Substitutions in a minibinder directed at a DUF664 domain-containing protein

The binder covered a largely helical surface on a DUF664 domain-containing protein from Planctomycetota, where a stretch near the start of the chain lay beside a stretch near its end. Alanine, leucine, phenylalanine, isoleucine and methionine side chains made much of this surface hydrophobic, and charged residues bordered it. The target sequence, which may represent a single domain of the protein, was: MTVDAAELFRKAIIEQLEEQRDAVRQLAEPLTEKQLWSKPVDPGNSIGHLILHLTGNLNHFVGAQLGGSGYVRDREREFTEADPPAKAVLLADLDKAVAVFRRVVEKLDAAKLSAPHPEARFGSVMKALMHLVGHFALHRGQMSYIVRLANSG

The starting design was a minibinder of 66 residues and three helices: SDIEVKLVKLLIRIFLLAQTGNDPENQEEFKEAAEELKEIISENPGLAPLVEIFTAMMASFSPDDD

Backbone model:
């Protein structure tokens, strides 16, 4: 990978994630707290829990595993949290996780992008970043569907 | 450059859409992204080597069903 290719990839993957985060914010902004934390199907997730999950996912696989942040993930609580934060705190924490993604990724040179990610199933760091952005986009799509259900009629 | 970043973002989007299977909404989005890629390359033929580099890098990725 050339220096130009690595720089282009870093900018592109960061901007793609930030656009997905912006879409999550737009989707969540008009929701009441009840709508945000409602689980419309059983088994299933709320939009709020999905946002907690995306935050934990990025803080873990990027913040801790690539950036050394020391973040300790409680993945199960991302889906079971019973004392949820206010919407403003939830979204601010998501923004912080996306900012961590930018800070860590913008420092990755071509060699680091090609190196193995600590999570073996991802393969290279580059593959991990593609996977994580895809995972984020998948859950944003699920949130859009939940909003459609809440508005169905 | 801005057009180069736009192109790589589009290639990433196409790759992610290709991993999501046969969802009809994704098929239409995939077609739109492919059309946009064709237009960018048509208007910027000097960027074709960049497409080749990223396509080759992404071709080594397995589909992920997480």
């Amino acid at each position: 990978m050339t220096v130009d290719a690595a720089e282009l990839f870093r900018k592109a993957i960061i901007e793609q994630l930030e656009e997905q985060r912006d879409a999550v914010r737009q989707l969540a902004e008009p929701l009441t707290e009840k709508q945000l934390w409602s689980k419309p199907v059983d088994p299933g997730n709320s939009i709020g829990h999905l946002i907690l999950h995306l935050t934990g996912n990025l803080n873990h696989f990027v913040g801790a595993q690539l950036g050394g942040s020391g973040y300790v993930r409680d993945r199960e609580r991302e889906f079971t949290e019973a004392d949820p934060p206010a919407k403003a705190v939830l979204l601010a924490d998501l923004d912080k996780a996306v900012a961590v993604f930018r800070r860590v990724v913008e420092k990755l040179d071509a060699a680091k992008l090609s190196a193995p990610h600590p999570e073996a199933r991802f393969g290279s760091v580059m593959k991990a970043l593609m996977h994580l952005v895809g995972h984020f986009a998948l859950h944003r799509g699920q949130m859009s569907y939940i909003v459609r259900l809440a508005n169905s009629g | 450059s801005d057009i180069e970043v736009k192109l790589v973002k589009l290639l990433i989007r196409i790759f992610l859409l290709a991993q999501t299977g046969n969802d009809p909404e994704n098929q239409e989005e995939f077609k739109e992204a492919a059309e946009e890629l064709k237009e960018i390359i048509s208007e910027n033929p000097g960027l074709a080597p960049l497409v080749e580099i990223f396509t080759a890098m992404m071709a080594s990725f397995s589909p992920d069903d997480d």

All structures and binding outcomes described here were computed, and none was measured.

In the starting model, binder helix 1 placed Glu4 against target Leu8, Val5 against target Lys11 and Val8 against target Ala12, while its Lys9 formed salt bridges with target Glu15 and Glu19. Further along, binder Ile12, Phe15 and Leu16 together covered target Ala12, Ile13, Met130, Val133 and Gly134. Binder Glu25, in helix 2, paired with target Arg148. Binder helix 3 contributed Leu50, Phe54, Met57 and Met58, and the following loop added Phe61. Every substitution was made in the binder, on the best design up to that point, here called the working design.

Applied to the starting design, Phe54→Met was predicted to disfavor binding. The phenylalanine, in helix 3, had rested against target Ala5 and Phe9, and the methionine design could not be placed reliably on the target. Methionine is hydrophobic but flexible, so the flat, rigid ring may have offered a fit that hydrophobicity alone could not supply. Phe54 was retained.

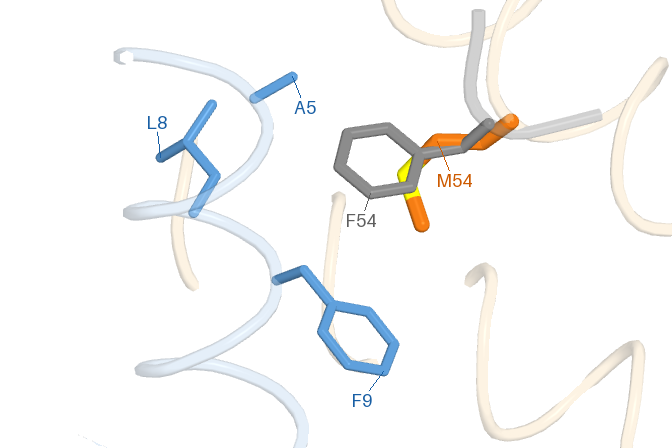
Phe54→Met is overlaid on the earlier pose, with the old side chain in gray, the new one in orange, and target Ala5, Leu8 and Phe9 in blue. These views use one predicted model apiece and draw its polar contacts as dashes; the text goes by what most predictions agree on, which may be fewer bonds.

With Leu50→Ala, affinity for the target was expected to decrease sharply. This helix 3 leucine had lain against target Leu8, and the alanine design had no dependable binding mode. Cutting the side chain back to a methyl group removes hydrophobic bulk, which may have supported the interface, the packing of the binder's own helices, or both. The substitution was dropped.

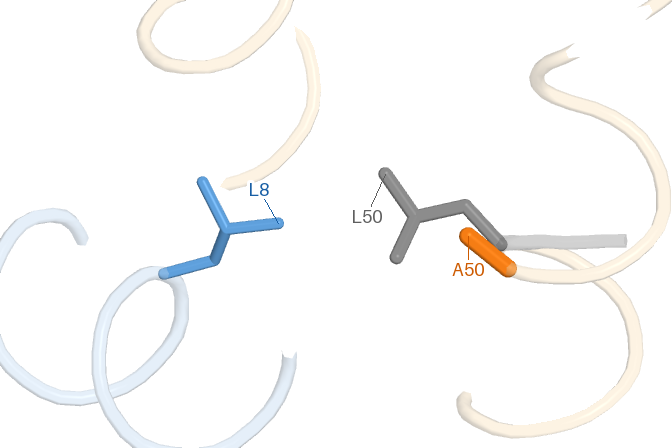
Leu50→Ala is overlaid on the earlier pose beside target Leu8.

With Leu50→Ala/Phe54→His/Phe61→Asn, the modelled complex seemed much more loosely bound. The original residues had met target Leu8, target Ala5 and Phe9, and target Met130, respectively, and the new arrangement was too uncertain to interpret. Histidine and asparagine are more polar partners for these hydrophobic groups, but Leu50→Ala had caused a large decline by itself, so their share of the loss was unknown. The design was set aside.

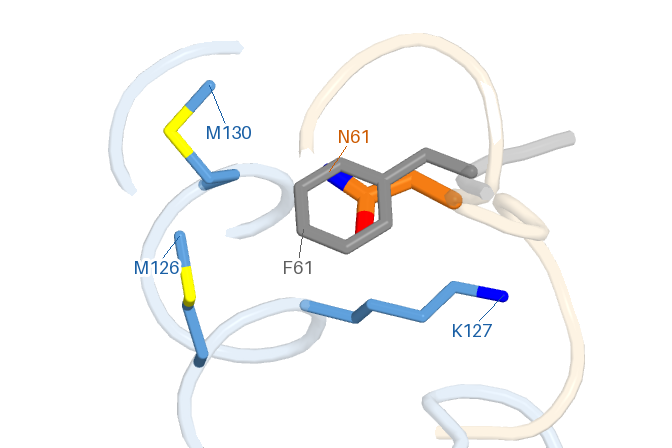
Phe61→Asn is overlaid on the earlier pose near target Met126, Lys127 and Met130.

Applied to the working design, Phe54→Trp strongly disfavored binding in the prediction. No trustworthy contacts replaced those of the phenylalanine with target Ala5 and Phe9. Tryptophan keeps an aromatic face but is larger and carries a polar NH group. Together with the methionine result, this suggested a site suited to the particular size and shape of phenylalanine, which stayed in place.

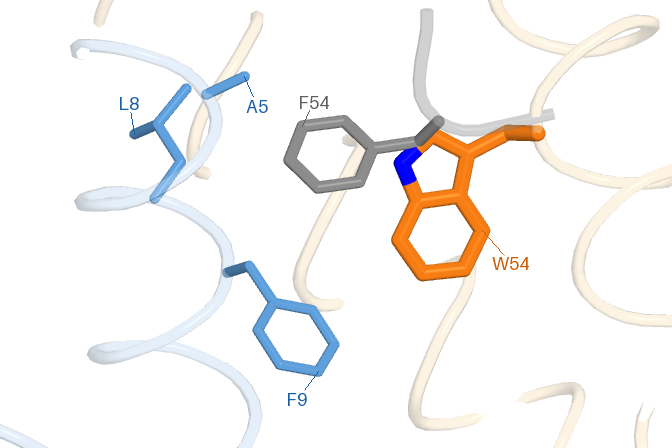
Phe54→Trp is shown with target Ala5, Leu8 and Phe9.

After Glu4→Phe/Ile53→Leu/Phe61→Asp, predicted affinity fell steeply. Binder Glu4 had leaned on target Leu8 and binder Phe61 on target Met130, whereas Ile53, in binder helix 3, had made no consistent contact. The new design found no convincing position and was discarded. An aspartate facing a methionine could be costly to strip of water, although the effects of the three substitutions could not be separated.

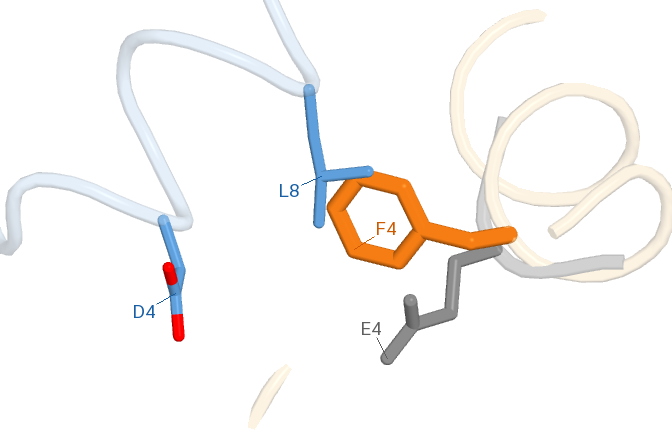
Glu4→Phe is overlaid on the earlier pose near target Asp4 and Leu8.

With Ser1→Asp/Glu4→Ile/Arg13→Asn, the computed complex appeared far looser. The binder's terminal Ser1 had grazed target Leu8, against which binder Glu4 lay, and Arg13 in binder helix 1 had only just reached target Gln16. Isoleucine would ordinarily suit a leucine neighbor, and these modest contacts did not explain so large a loss. The new binding geometry was unresolved, and nothing was carried forward.

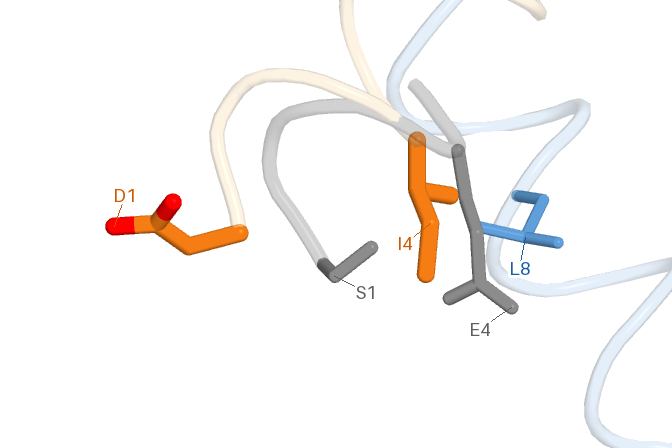
Glu4→Ile and Ser1→Asp are overlaid on the earlier pose beside target Leu8.

Introduced into the working design, Glu4→Met/Arg13→Ala/Phe61→Trp was predicted to disfavor binding heavily. The replaced side chains had contacted target Leu8, Gln16 (faintly) and Met130, respectively, and their successors could not be located with confidence. All three substitutions brought in hydrophobic residues, so that property alone was apparently insufficient, but no single one could be blamed. The design was rejected.

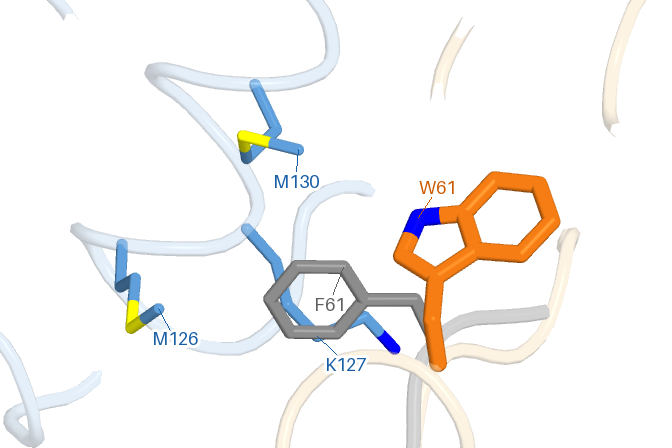
Phe61→Trp is overlaid on the earlier pose near target Met126, Lys127 and Met130.

In the case of Asp66→Asn, affinity for the target was expected to increase. The aspartate, at the end of the binder's C-terminal loop, had brushed target Arg121 and His131, while the asparagine held no lasting contact. Elsewhere, binder Val5 gained packing against target Ala12. Removing a negative charge from an acidic tail may have helped the binder settle, but the local contacts offered no clear explanation. This became the working design.

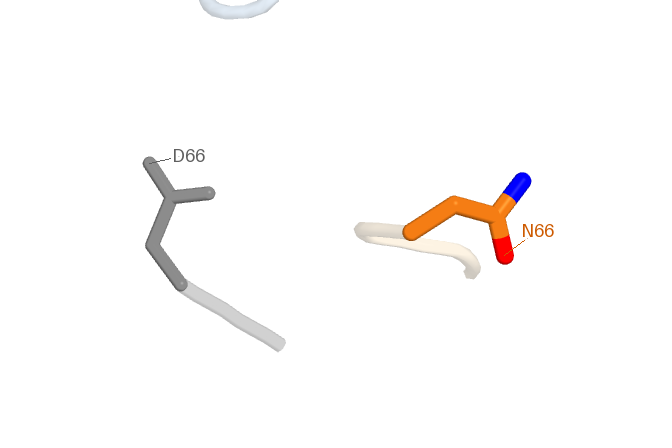
Asp66→Asn is shown with the old binder overlaid on the new pose and no target residue near enough to be drawn.

With Lys9→Met/Ile12→Val/Leu50→Phe, the predicted complex seemed much less tightly bound. Binder Lys9 had formed salt bridges with target Glu15 and Glu19, binder Ile12 had sat among target Phe9, Ile13, Gln16 and Met130, and binder Leu50 had met target Leu8. Methionine cannot form salt bridges, valine fills less space than isoleucine, and phenylalanine needs more room than leucine. Any of these might account for the absence of a reliable placement, and none was kept.

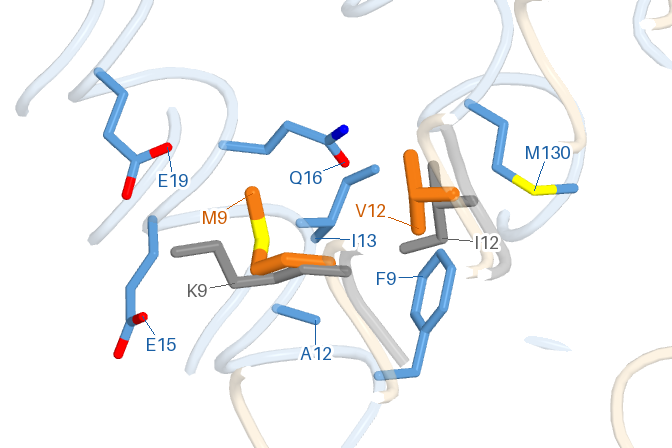
Ile12→Val and Lys9→Met are overlaid on the earlier pose among target Phe9, Ala12, Ile13, Glu15, Gln16, Glu19 and Met130.

Applied to the working design, Ile12→Thr/Arg13→Met/Phe61→Lys greatly disfavored modelled binding. Binder Arg13 and Phe61 had been making only glancing contacts, with target Gln16 and Lys127 respectively, whereas binder Ile12 had occupied a mostly hydrophobic hollow. A smaller, polar threonine there was a plausible cause, as was a new lysine near target Lys127. The binder's position was too doubtful to distinguish these possibilities, and the design was dropped.

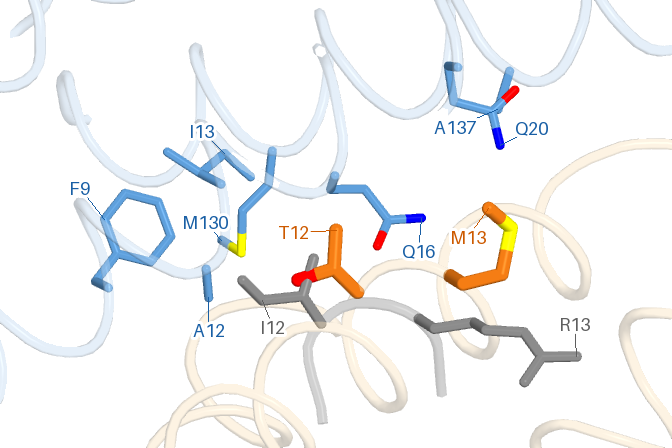
Ile12→Thr and Arg13→Met are shown with target Phe9, Ala12, Ile13, Gln16, Gln20, Met130 and Ala137.

Following Lys9→Leu/Phe15→His/Met58→His, computed affinity decreased by a wide margin. Leucine could not maintain the lysine's pairing with target Glu15 and Glu19. Binder Phe15 and Met58 had approached target Met130 from helices 1 and 3, and histidines would give it more polar surroundings. The design probably weakened charge pairing and hydrophobic packing together. It yielded no credible bound arrangement and was not adopted.

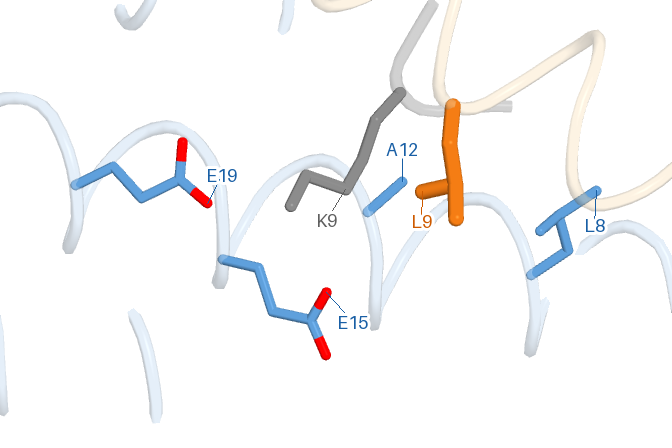
Lys9→Leu is shown with target Leu8, Ala12, Glu15 and Glu19.

With Ser60→Gly, the modelled complex seemed about as tightly bound as before. The serine, in helix 3, had skimmed target Lys127, and the glycine did the same. The hydroxyl group therefore appeared to contribute little at this edge of the interface. The working design kept its serine.

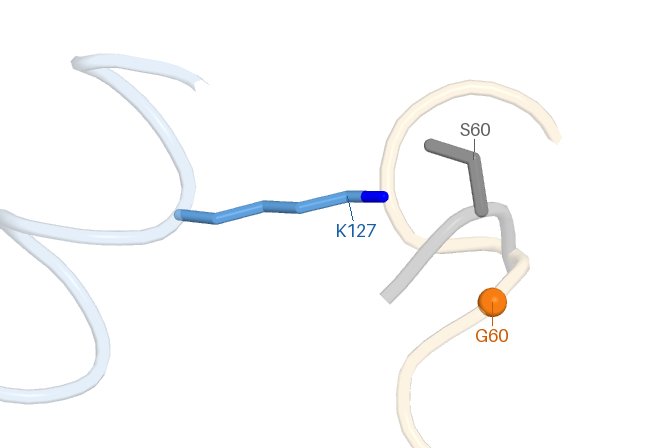
Ser60→Gly is shown beside target Lys127.

Made alone in the working design, Ile12→Lys was predicted to disfavor binding severely. The isoleucine had spanned both stretches of the target, touching its Phe9, Ile13 and Gln16 on one side and its Met130 on the other. With lysine, the binder had no well-defined position. Burying a charge among mostly nonpolar groups was the likely penalty, and the earlier valine and threonine designs were consistent with a need for hydrophobic bulk here. The isoleucine was retained.

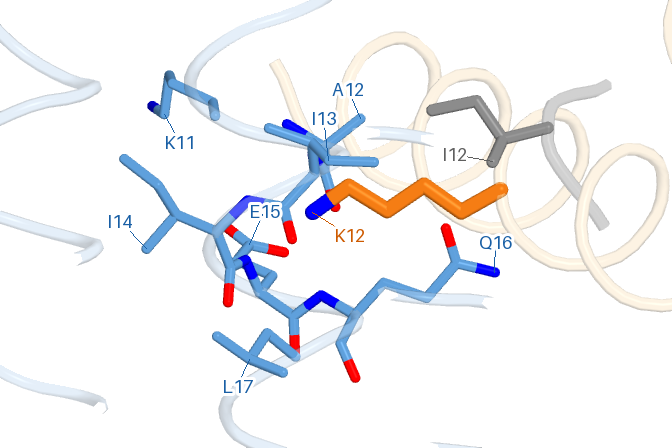
Ile12→Lys is overlaid on the earlier pose alongside target residues Lys11 through Leu17.

After Arg13→Thr, affinity for the target was expected to stay roughly where it was. The arginine had scarcely reached target Gln16, whereas the threonine formed a hydrogen bond with it, and binder Lys9 also came to rest on that glutamine. A new hydrogen bond often just replaces one made with water, which may explain the lack of a net gain. The substitution was not carried forward.

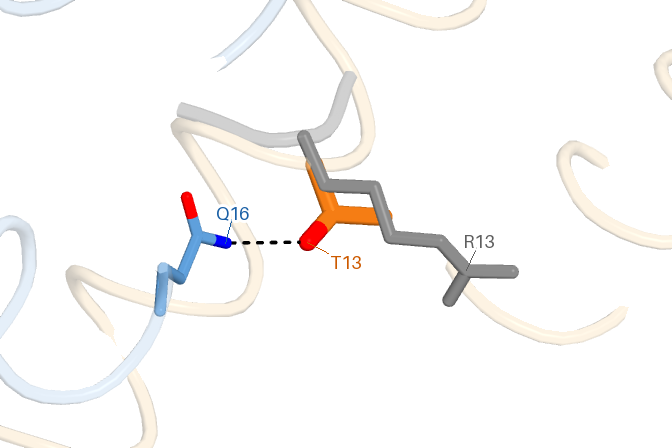
Arg13→Thr is shown beside target Gln16.

With Met58→Phe, the predicted complex seemed more tightly bound. Both the old and the new side chain reached from helix 3 to target Met130. In addition, binder Met57 regained packing against target Met1, and binder Phe61 settled against target Met126. A larger, more rigid ring may have filled this methionine-rich patch better and helped to seat its neighbors. The substitution joined Asp66→Asn in the working design.

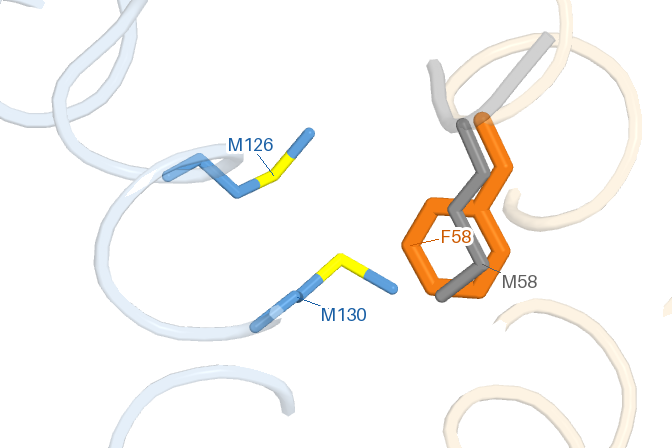
Met58→Phe is shown with target Met126 and Met130.

Applied to this working design, Leu7→Ile/Arg13→Lys/Leu16→Ile favored binding in the prediction. All three positions lay in helix 1, and position 7 had no regular target contact before or after. Where the arginine had only grazed target Gln16, binder Lys13 lay against it and formed a salt bridge with target Glu19. Binder Ile16 covered target Val133 as well as target Gly134, which the leucine had already contacted.

Binder Lys9 meanwhile gained packing against target Gln16 and Glu19 and a backbone hydrogen bond with that glutamine. It lost its salt bridge to target Glu15, and binder Leu50 lost its packing against target Leu8. A closer fit around target Gln16 and Glu19 plausibly outweighed these losses, although no substitution could be credited individually. All three were carried forward.

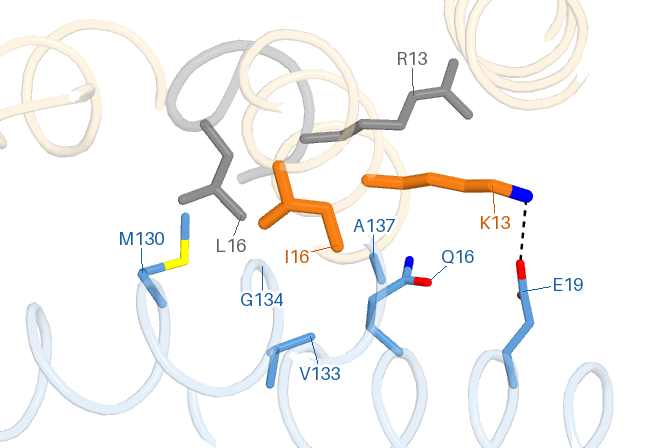
Leu16→Ile and Arg13→Lys are shown with target Gln16, Glu19, Met130, Val133, Gly134 and Ala137.

In the case of Gln19→Glu/Asp64→Glu/Asp65→Ser, predicted affinity decreased. Neither position 19 in binder helix 1 nor the two tail positions contacted the target consistently in either design, so the effect was presumably indirect. Binder Lys9 and Lys13 both lost packing against target Gln16, and the former also against target Glu19. Binder Lys9 recovered its salt bridge with target Glu15 and binder Phe54 met target Phe9, but this apparently did not compensate. The design was set aside.

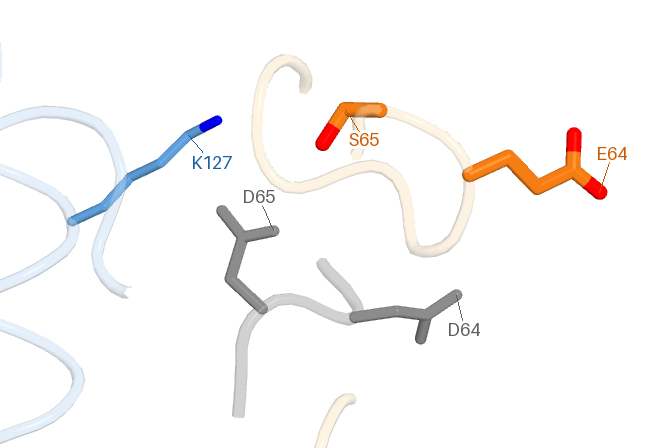
Asp65→Ser and Asp64→Glu are shown near target Lys127, with the old binder overlaid on the new pose.

With Ser62→Met, the computed complex seemed neither appreciably tighter nor looser. Neither residue at this loop position engaged the target in a sustained way, so the added hydrophobic side chain probably had little to contribute. The serine was kept.

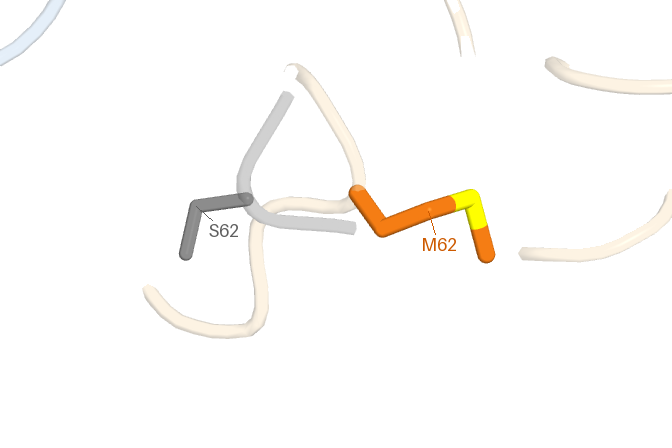
Ser62→Met is shown with no target residue near enough to be drawn.

The best design overall carried Leu7→Ile/Arg13→Lys/Leu16→Ile/Met58→Phe/Asp66→Asn. It was predicted to bind far better than the starting design, and its interface was modelled with confidence. Its sequence was: SDIEVKIVKLLIKIFILAQTGNDPENQEEFKEAAEELKEIISENPGLAPLVEIFTAMFASFSPDDN

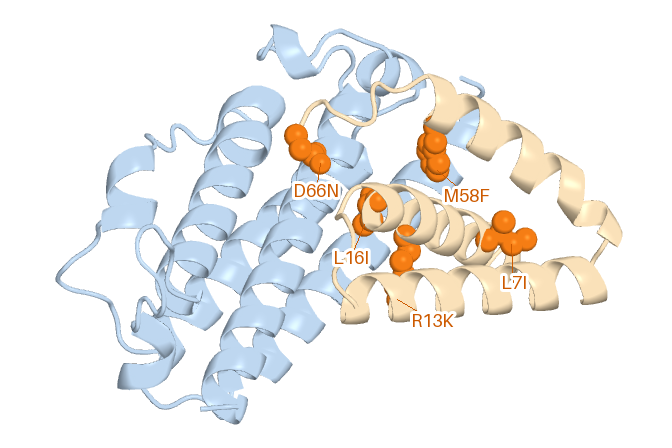
The final complex is shown with the target in pale blue, the binder in pale orange, and the side chains that differ from the start as orange spheres.

Taken together, the predictions favored a closely fitted hydrophobic center around target Phe9, Ile13, Met126 and Met130. The binder supplied it with isoleucine at position 12 and phenylalanines at 15, 58 and 61, of which Ile12 and Phe58 were supported by single substitutions. Phenylalanine was preferred to both methionine and tryptophan at binder position 54, which finally lay against target Ala5 and Leu8. Binder Val5 and Val8 covered target Ala12, binder Ile16 covered target Val133 and Gly134, and binder Met57 met target Met1 and Met126.

Around that center, the favored design presented complementary charges. Binder Lys9 and Lys13 lay along target Gln16 and paired with target Glu19. Binder Glu25 and Glu29 paired with target Arg148 and Arg140, respectively, and binder Asn26 formed a hydrogen bond with the latter, although these helix 2 positions were never varied. In the binder's tail, neutral asparagine was preferred to aspartate at position 66.

The predictions argued against placing a charged lysine at binder position 12, changing the size or shape of the ring at 54, or shortening Leu50 to alanine, even though that leucine no longer lay against the target in the final model. Designs that removed the positive charge at binder position 9 or put polar side chains next to target Met130 also fared poorly, though those substitutions were only ever tested in combination.